The target was a PadR N-terminal domain-containing transcription regulator from Candidatus Marsarchaeota group 2, possibly a single domain of it.

Target sequence: MVSGIRLTTIDKLLIDKHLSVYPSYIVIMRRRQSEKVLRGIITLLILLELYRAPKHGYELQKRLNGALGYTLPAGSVYVLLRSLTRRGYVRVTSSQRVRGRRVVMYELTEDGKAFLKAHREPLRIVGQVLVQILSAIDSIE

Starting minibinder, 78 residues: MSDEELKQKILKVIKEYLEELGEWEEEEKELYEAIVEYAIKTKKTYDDVIKLVVSALKIIFADTNFDPEKLAERLRKI

Modelled complex:
Amino acid sequence: MVSGIRLTTIDKLLIDKHLSVYPSYIVIMRRRQSEKVLRGIITLLILLELYRAPKHGYELQKRLNGALGYTLPAGSVYVLLRSLTRRGYVRVTSSQRVRGRRVVMYELTEDGKAFLKAHREPLRIVGQVLVQILSAIDSIE
Amino acid sequence: MSDEELKQKILKVIKEYLEELGEWEEEEKELYEAIVEYAIKTKKTYDDVIKLVVSALKIIFADTNFDPEKLAERLRKI
């Protein structure tokens, strides 16, 4: 089992026999690996959006959903914001009550800007690999 | 040293570092294996293997206190 795609293919033959018992297991395994990668990417996207401008949490949620092409659980974004704040990369610039609801604005700190920029070279290296893979796929007749 | 021996040594170092960070999950082992195997198969030098592995993990673990230089230093000892 080298990738989630290979595991899914192999287990499909077994699942046809036990479909009602194992579908959650297969989804959970692929989902778990995908969620790990997505959490890192979402963290970088949060930093990028706050680098562009301070944002309310709901604005950030909408921007992330648009960038990813699907709706993130609202709690997942706030967990990451709380973690980034604890790590000193994000700070709250304002907190207002609107009819009992707390509306919080976030901004990137100088350490957060440096942390985002430190991903420049890693992203370039991984991006070059992705371009090589895409070029190879485009050459398949 | 064979590519399989190198892969296992790199994975051991990754596991030990991620355990120190509190981020090792056995269910994610196959993701790290795939990254390491790809790097070994496609890169010309061990330095470039390290660069790709560390770069991919830095991105994946951006939500943590992952330190790419600390992992790279440990990998260079292999």

The site was largely helical. In the starting design, the binder's third helix lay against a hydrophobic target patch including Pro122, Leu123 and Val126. Its second helix and loops met the target's basic Arg32, Lys36, Arg39 and Arg87.

All structures and binding effects here were computed, and none were measured. Each variant mutated the best binder so far, called the reference.

## Variant 1

In silico, Glu28 to Asp with Asn65 to Asp improved affinity over the starting design. Asp28 kept the salt bridge to target Lys36, while Asp65 turned a hydrogen bond with target Arg87 into a salt bridge. Binder Glu27 gained a bridge to target Arg32, and binder Glu23 lost one to target Lys36. The added negative charge plausibly suited this basic surface. Both mutations were carried forward.

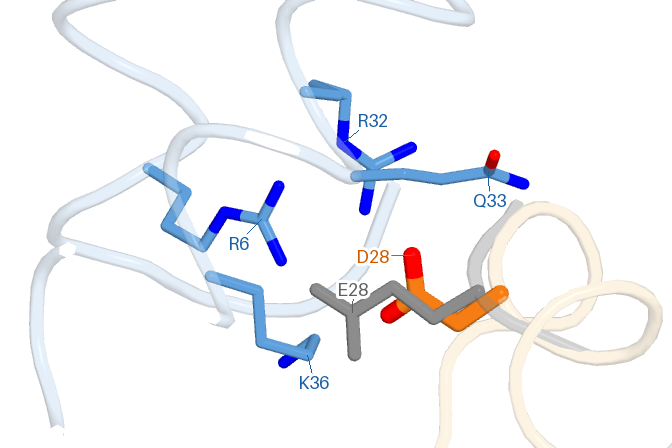
Glu28 to Asp, with the old side chain gray, the new one orange, and target residues including Arg32 and Lys36 blue. The close-ups each come from a single predicted structure, whose polar contacts are dashed; the text goes by what most predictions agree on, which may be fewer bonds.

## Variant 2

The Ile59 to Leu variant was predicted to bind less avidly than the reference. Both side chains reached from the third helix to target Pro122, Leu123 and Val126, so the contacts alone did not explain the decline. Moving the side chain's branch point may have impaired the fit.

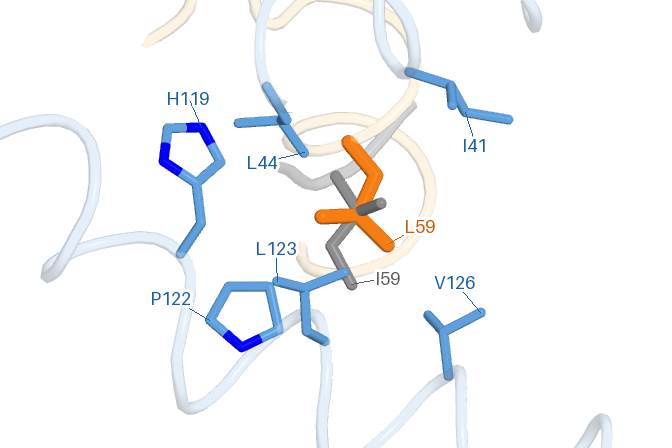
Ile59 to Leu beside target Pro122, Leu123 and Val126.

## Variant 3

Relative to the reference, Leu31 to Ile with Ile59 to Met was modelled to bind far worse. Binder residue 31, in the second helix, traded target Val37 for the polar Gln33, and Met59 lost target Pro122. Either loss of hydrophobic packing could have contributed.

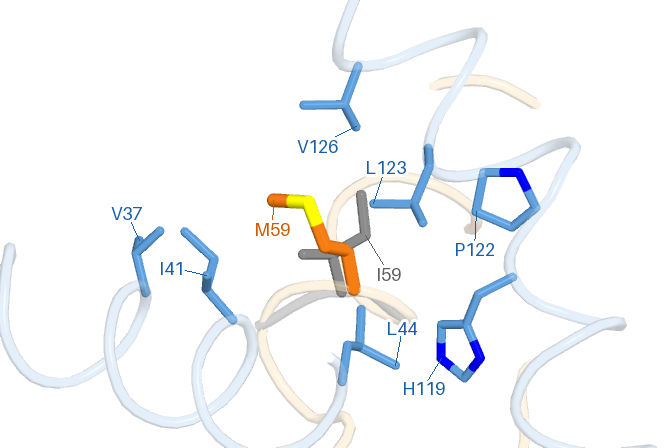
Ile59 to Met near target Pro122, Leu123 and Val126.

## Variant 4

With Ser55 to Lys, Ile59 to Ser and Phe61 to Trp, computed binding strength was far lower than for the reference. The binder could not be placed reliably, leaving the new contacts unknown. All three original residues had rested against the target, and a small polar serine seemed a poor substitute for isoleucine on the hydrophobic patch.

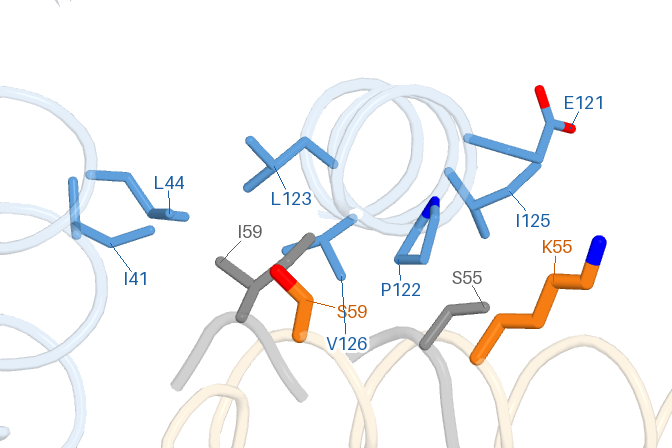
Ile59 to Ser and Ser55 to Lys, with target Pro122, Ile125 and Val126.

## Variant 5

For Ala34 to Phe, Phe61 to Arg and Thr64 to Ile, the prediction in a word was better. Phe34 reached from the second helix to target Leu13 and Ile133, where alanine had made no lasting contact. Binder residue 61 moved from target Lys36 to Arg39 despite the like charge, and Ile64 kept the backbone hydrogen bond to target Arg87. The binder shifted, pairing its Glu25 and Glu27 with target Lys36. No single mutation could be credited, and all three entered the reference.

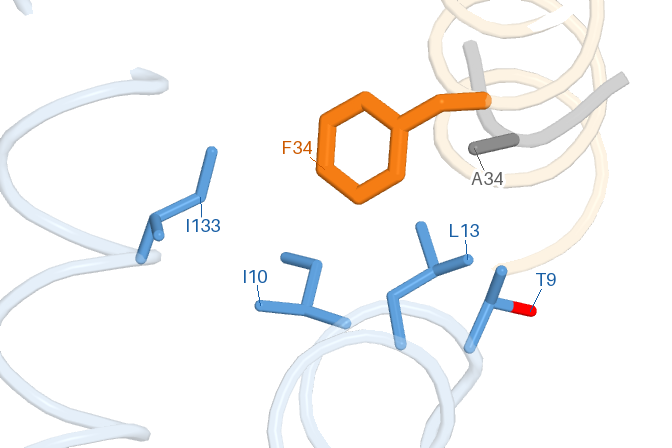
Ala34 to Phe near target Leu13 and Ile133.

## Variant 6

With Tyr38 to Asp, Lys58 to Arg and Asp65 to Ile, affinity in silico declined sharply relative to the reference. Binder Tyr38 had covered target Ile10, Val129 and Ile133 and hydrogen-bonded to Gln132, whereas aspartate only grazed Val129. Arg58 stayed near its old partners, but Ile65 gave up the salt bridge to target Arg87 and the hydrogen bond to Tyr89. The pose also moved.

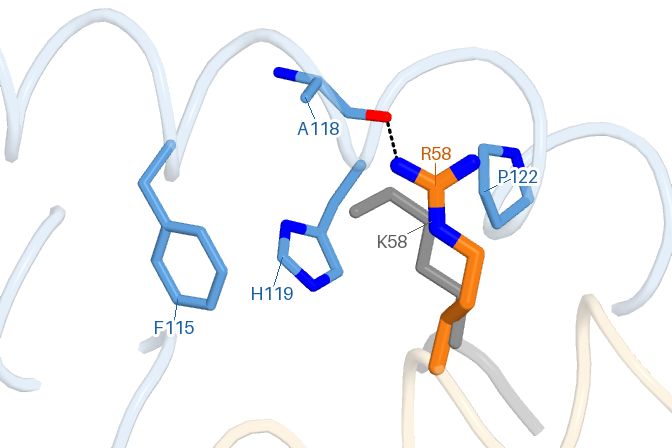
Lys58 to Arg beside target Ala118, His119 and Pro122.

## Variant 7

The variant with Lys58 to Ser and Asp63 to Glu was expected to bind less avidly than the reference. The short Ser58 kept a backbone hydrogen bond to target His119 but lost the packing along Ala118, His119 and Pro122. In the binder's loop, Glu63 lost the salt bridge to target Arg39 as the pose shifted, suggesting that charge alone was insufficient.

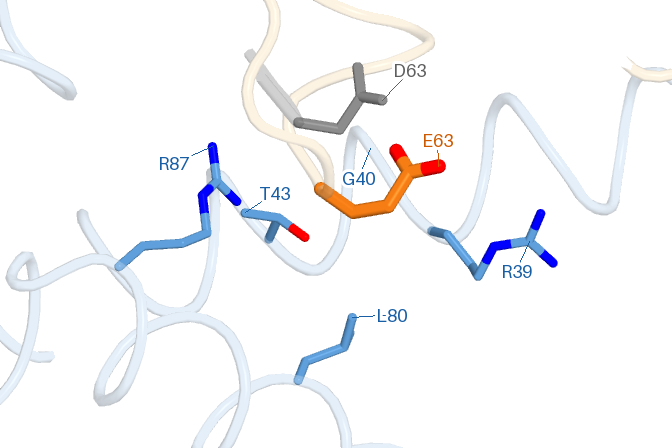
Asp63 to Glu near target Arg39 and Arg87.

## Variant 8

Relative to the reference, Glu27 to Leu with Ala62 to Pro was predicted to bind far worse. Leu27 exchanged the salt bridge to target Lys36 for contact with Met29 and Arg32. Binder Ala62 had nestled among target Gly40, Thr43, Leu44 and Phe115; proline lost the last two, perhaps because its ring constrained the loop.

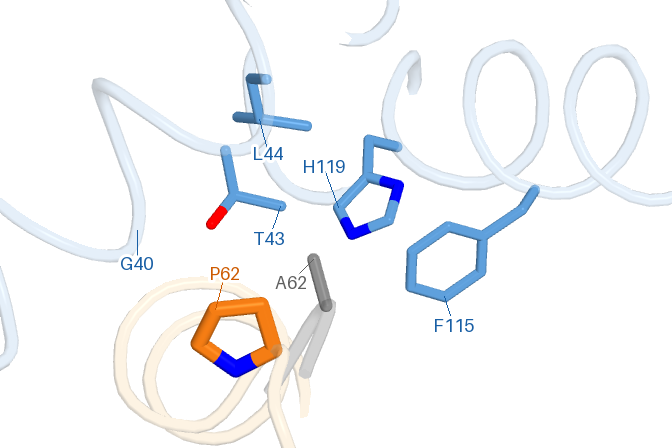
Ala62 to Pro among target Gly40, Thr43, Leu44 and Phe115.

## Variant 9

For Phe34 to Tyr with Asp65 to Leu, modelled binding strength was much lower than for the reference. Tyr34 no longer held target Leu13 and Ile133, possibly because its hydroxyl was ill suited to that nonpolar surface. Leu65 only brushed target Arg87 and Tyr89, unable to replace aspartate's polar bonds.

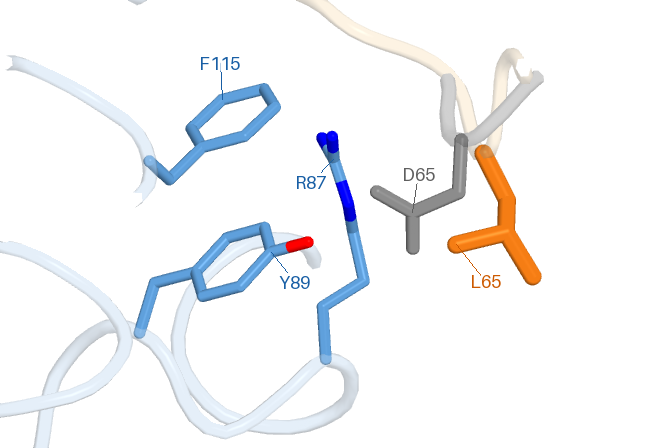
Asp65 to Leu beside target Arg87 and Tyr89.

## Variant 10

For Glu37 to Gln with Asp63 to Ala, the prediction in brief was far worse. Binder residue 37 had no stable target contact in either form. Ala63 still touched target Arg39 but could not pair with its charge, and binder Glu27 and Asp28 lost salt bridges too. That pointed to position 63 without isolating it.

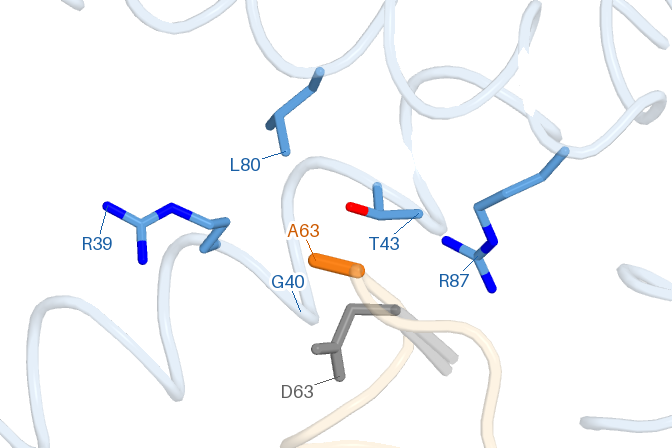
Asp63 to Ala near target Arg39, Thr43 and Arg87.

## Variant 11

In silico, the Ile60 to Leu variant's affinity improved over the reference. This third-helix residue kept its backbone hydrogen bond to target Gly40, and binder Asp65 gained packing against target Arg87. The contacts offered little further explanation. Leu60 was carried forward.

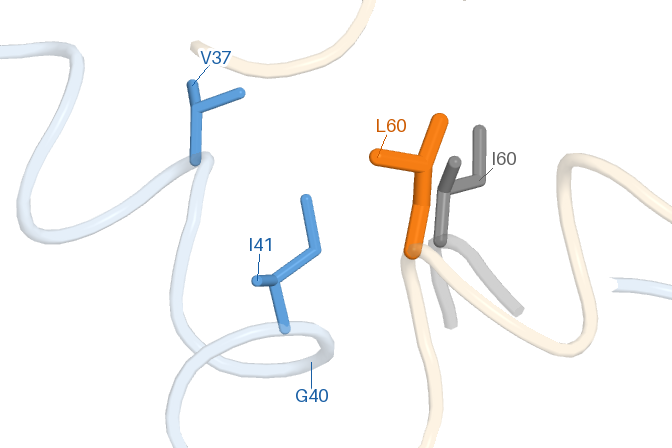
Ile60 to Leu beside target Val37, Gly40 and Ile41.

## Variant 12

The variant with Lys41 to Arg and Arg61 to Gly was predicted to bind far less avidly than the reference. Binder residue 41 had no consistent target partner before or after, while Gly61 lost contact with target Arg39. The binder shifted, and its Glu27 and Asp28 lost their bridges to target Lys36 and Arg39. Glycine may also have loosened the third helix.

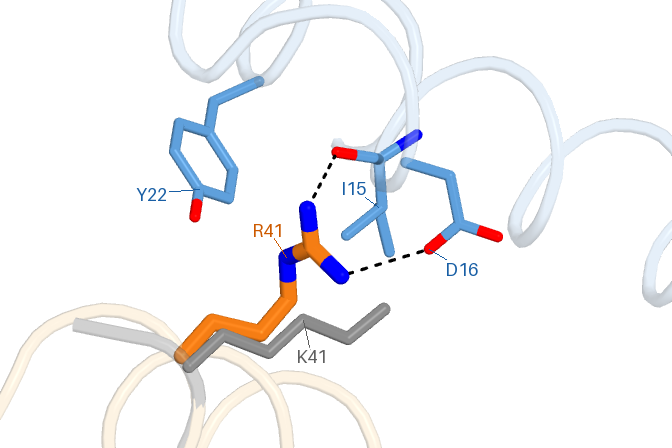
Lys41 to Arg, with the old binder overlaid on the new pose, and target Ile15, Asp16 and Tyr22.

## Variant 13

Relative to the reference, Arg61 to Tyr was computed to bind far worse. Tyrosine left target Arg39 to hydrogen-bond with Lys36, the pose moved, and the same two salt bridges broke, although binder Asp28 found target Lys36. Despite its like-charged neighbour, binder Arg61 apparently supported a more favorable arrangement.

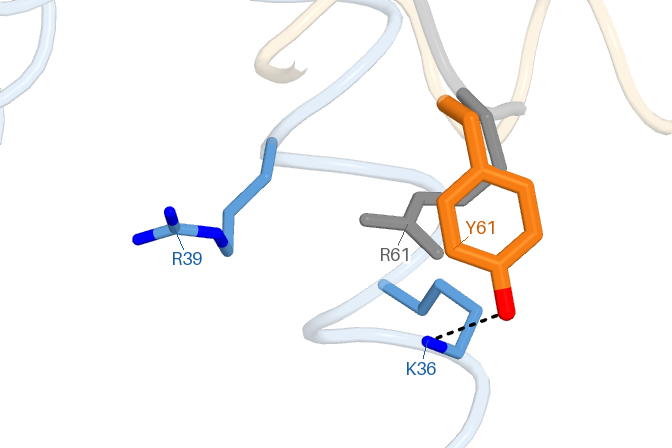
Arg61 to Tyr near target Lys36 and Arg39.

## Variant 14

Predicted binding strength for Ile64 to Tyr was lower than for the reference. The backbone hydrogen bond to target Arg87 gave way to a glancing contact. Threonine and isoleucine had both supported that bond, so branching at the beta carbon may have helped shape the loop.

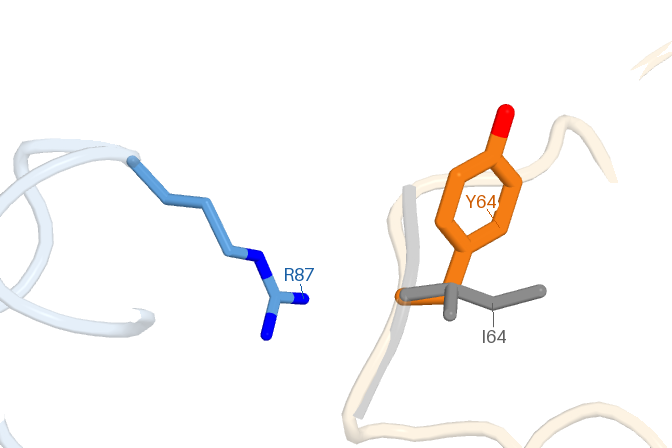
Ile64 to Tyr beside target Arg87.

## Variant 15

For Ile59 to Val, the prediction in a word was neutral. Valine retained target Pro122, Leu123 and Val126. Given the leucine result, this suggested that a beta-branched hydrophobic shape mattered more than size. The reference kept Ile59.

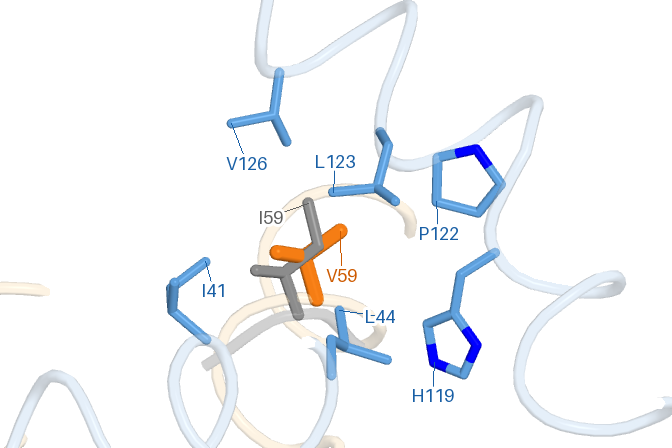
Ile59 to Val against target Pro122, Leu123 and Val126.

## Variant 16

With Glu25 to Gln and Asp63 to Tyr, affinity in silico fell steeply relative to the reference. Gln25 reduced a salt bridge with target Lys36 to a hydrogen bond. Tyr63 lay against target Arg39 and Gly40, but Arg39 lost its bridges to both binder residues 63 and 28. Removing two loop acids probably weakened the charge match.

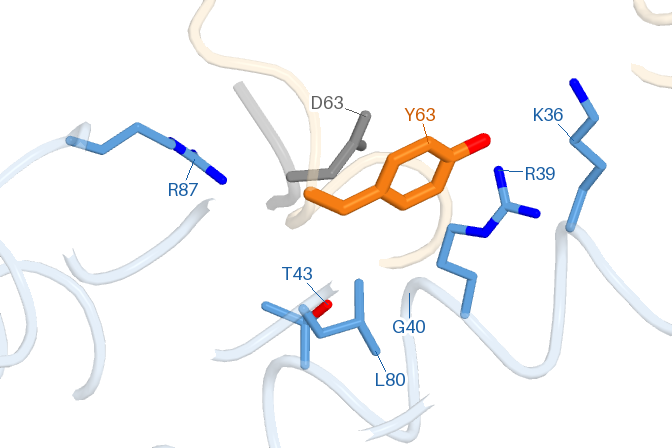
Asp63 to Tyr near target Arg39, Gly40 and Arg87.

## Variant 17

The variant with Glu37 to Leu and Ala56 to Trp was expected to bind more avidly than the reference. Binder residue 37 still made no lasting contact. Ala56 had scarcely reached target Val126 from the third helix, whereas tryptophan spanned Val126 and Leu130, plausibly burying more hydrophobic surface. Both mutations were carried forward.

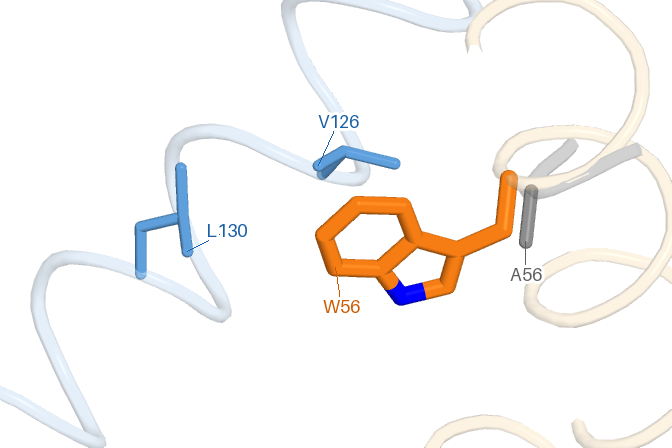
Ala56 to Trp beside target Val126 and Leu130.

## Variant 18

Relative to the reference, Ser55 to Glu with Asp65 to Glu was modelled to bind about the same. Glu55 stayed against target Pro122 and Ile125, and Glu65 preserved the polar bonds to target Arg87 and Tyr89, although some packing elsewhere lapsed. Neither mutation was kept.

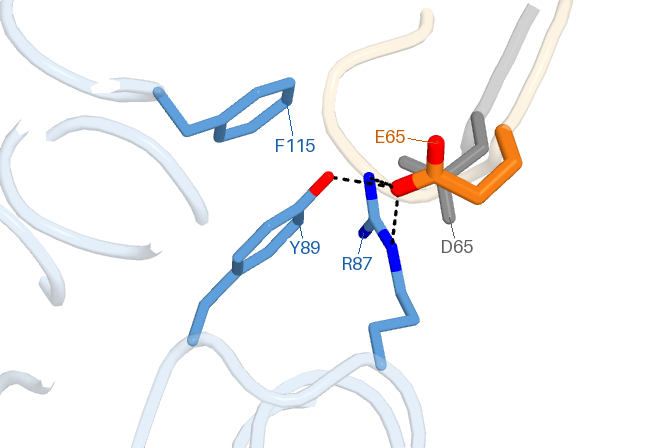
Asp65 to Glu beside target Arg87 and Tyr89.

## Variant 19

Computed binding strength for Leu37 to Asn was level with the reference. Neither side chain engaged the target steadily, which suggested that Trp56 accounted for the gain in variant 17. The reference kept Leu37.

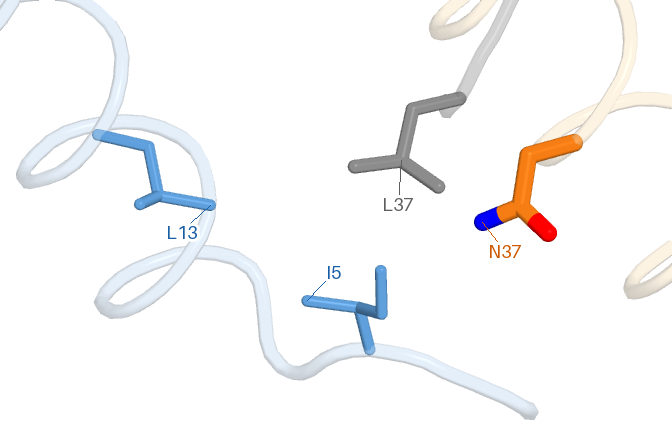
Leu37 to Asn, with target Ile5 and Leu13.

## Final design

Variant 17 was the best overall, with a confidently modelled interface and far better predicted binding than the start. It carried Asp28, Phe34, Leu37, Trp56, Leu60, Arg61, Ile64 and Asp65.

Final sequence: MSDEELKQKILKVIKEYLEELGEWEEEDKELYEFIVLYAIKTKKTYDDVIKLVVSWLKILRADIDFDPEKLAERLRKI

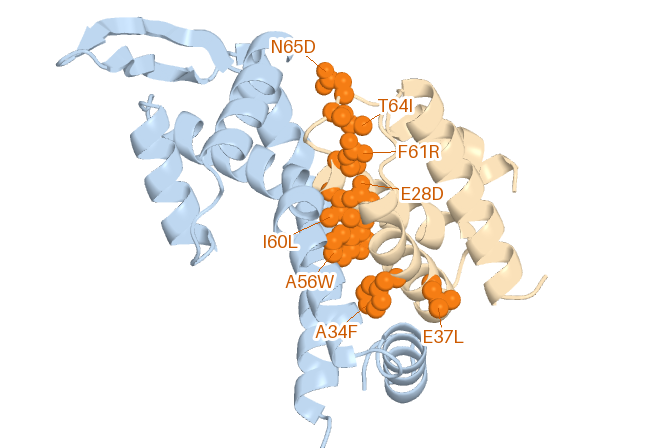
The final complex, with the target pale blue, the binder pale orange, and side chains that differ from the start as orange spheres.

## What the predictions favored

Along the target's hydrophobic stretch from Pro122 to Ile133, the predictions favored aromatic binder residues, namely Phe34, Tyr38 and Trp56, with isoleucine or valine at 59. Facing target Lys36, Arg39 and Arg87, they favored acids at binder positions 25, 27, 28, 63 and 65. Either acid appeared acceptable at 65, while only aspartate made the salt bridge at 63. Where the binder's third helix led into its loop, the preferred design combined a long Lys58, Leu60, Arg61, a small Ala62 and Ile64.

Single mutations argued against leucine at binder position 59 and tyrosine at 61 or 64. Combined mutations argued, less directly, against neutralizing the interface acids, adding polarity at 34, 38 or 59, and placing glycine at 61 or proline at 62.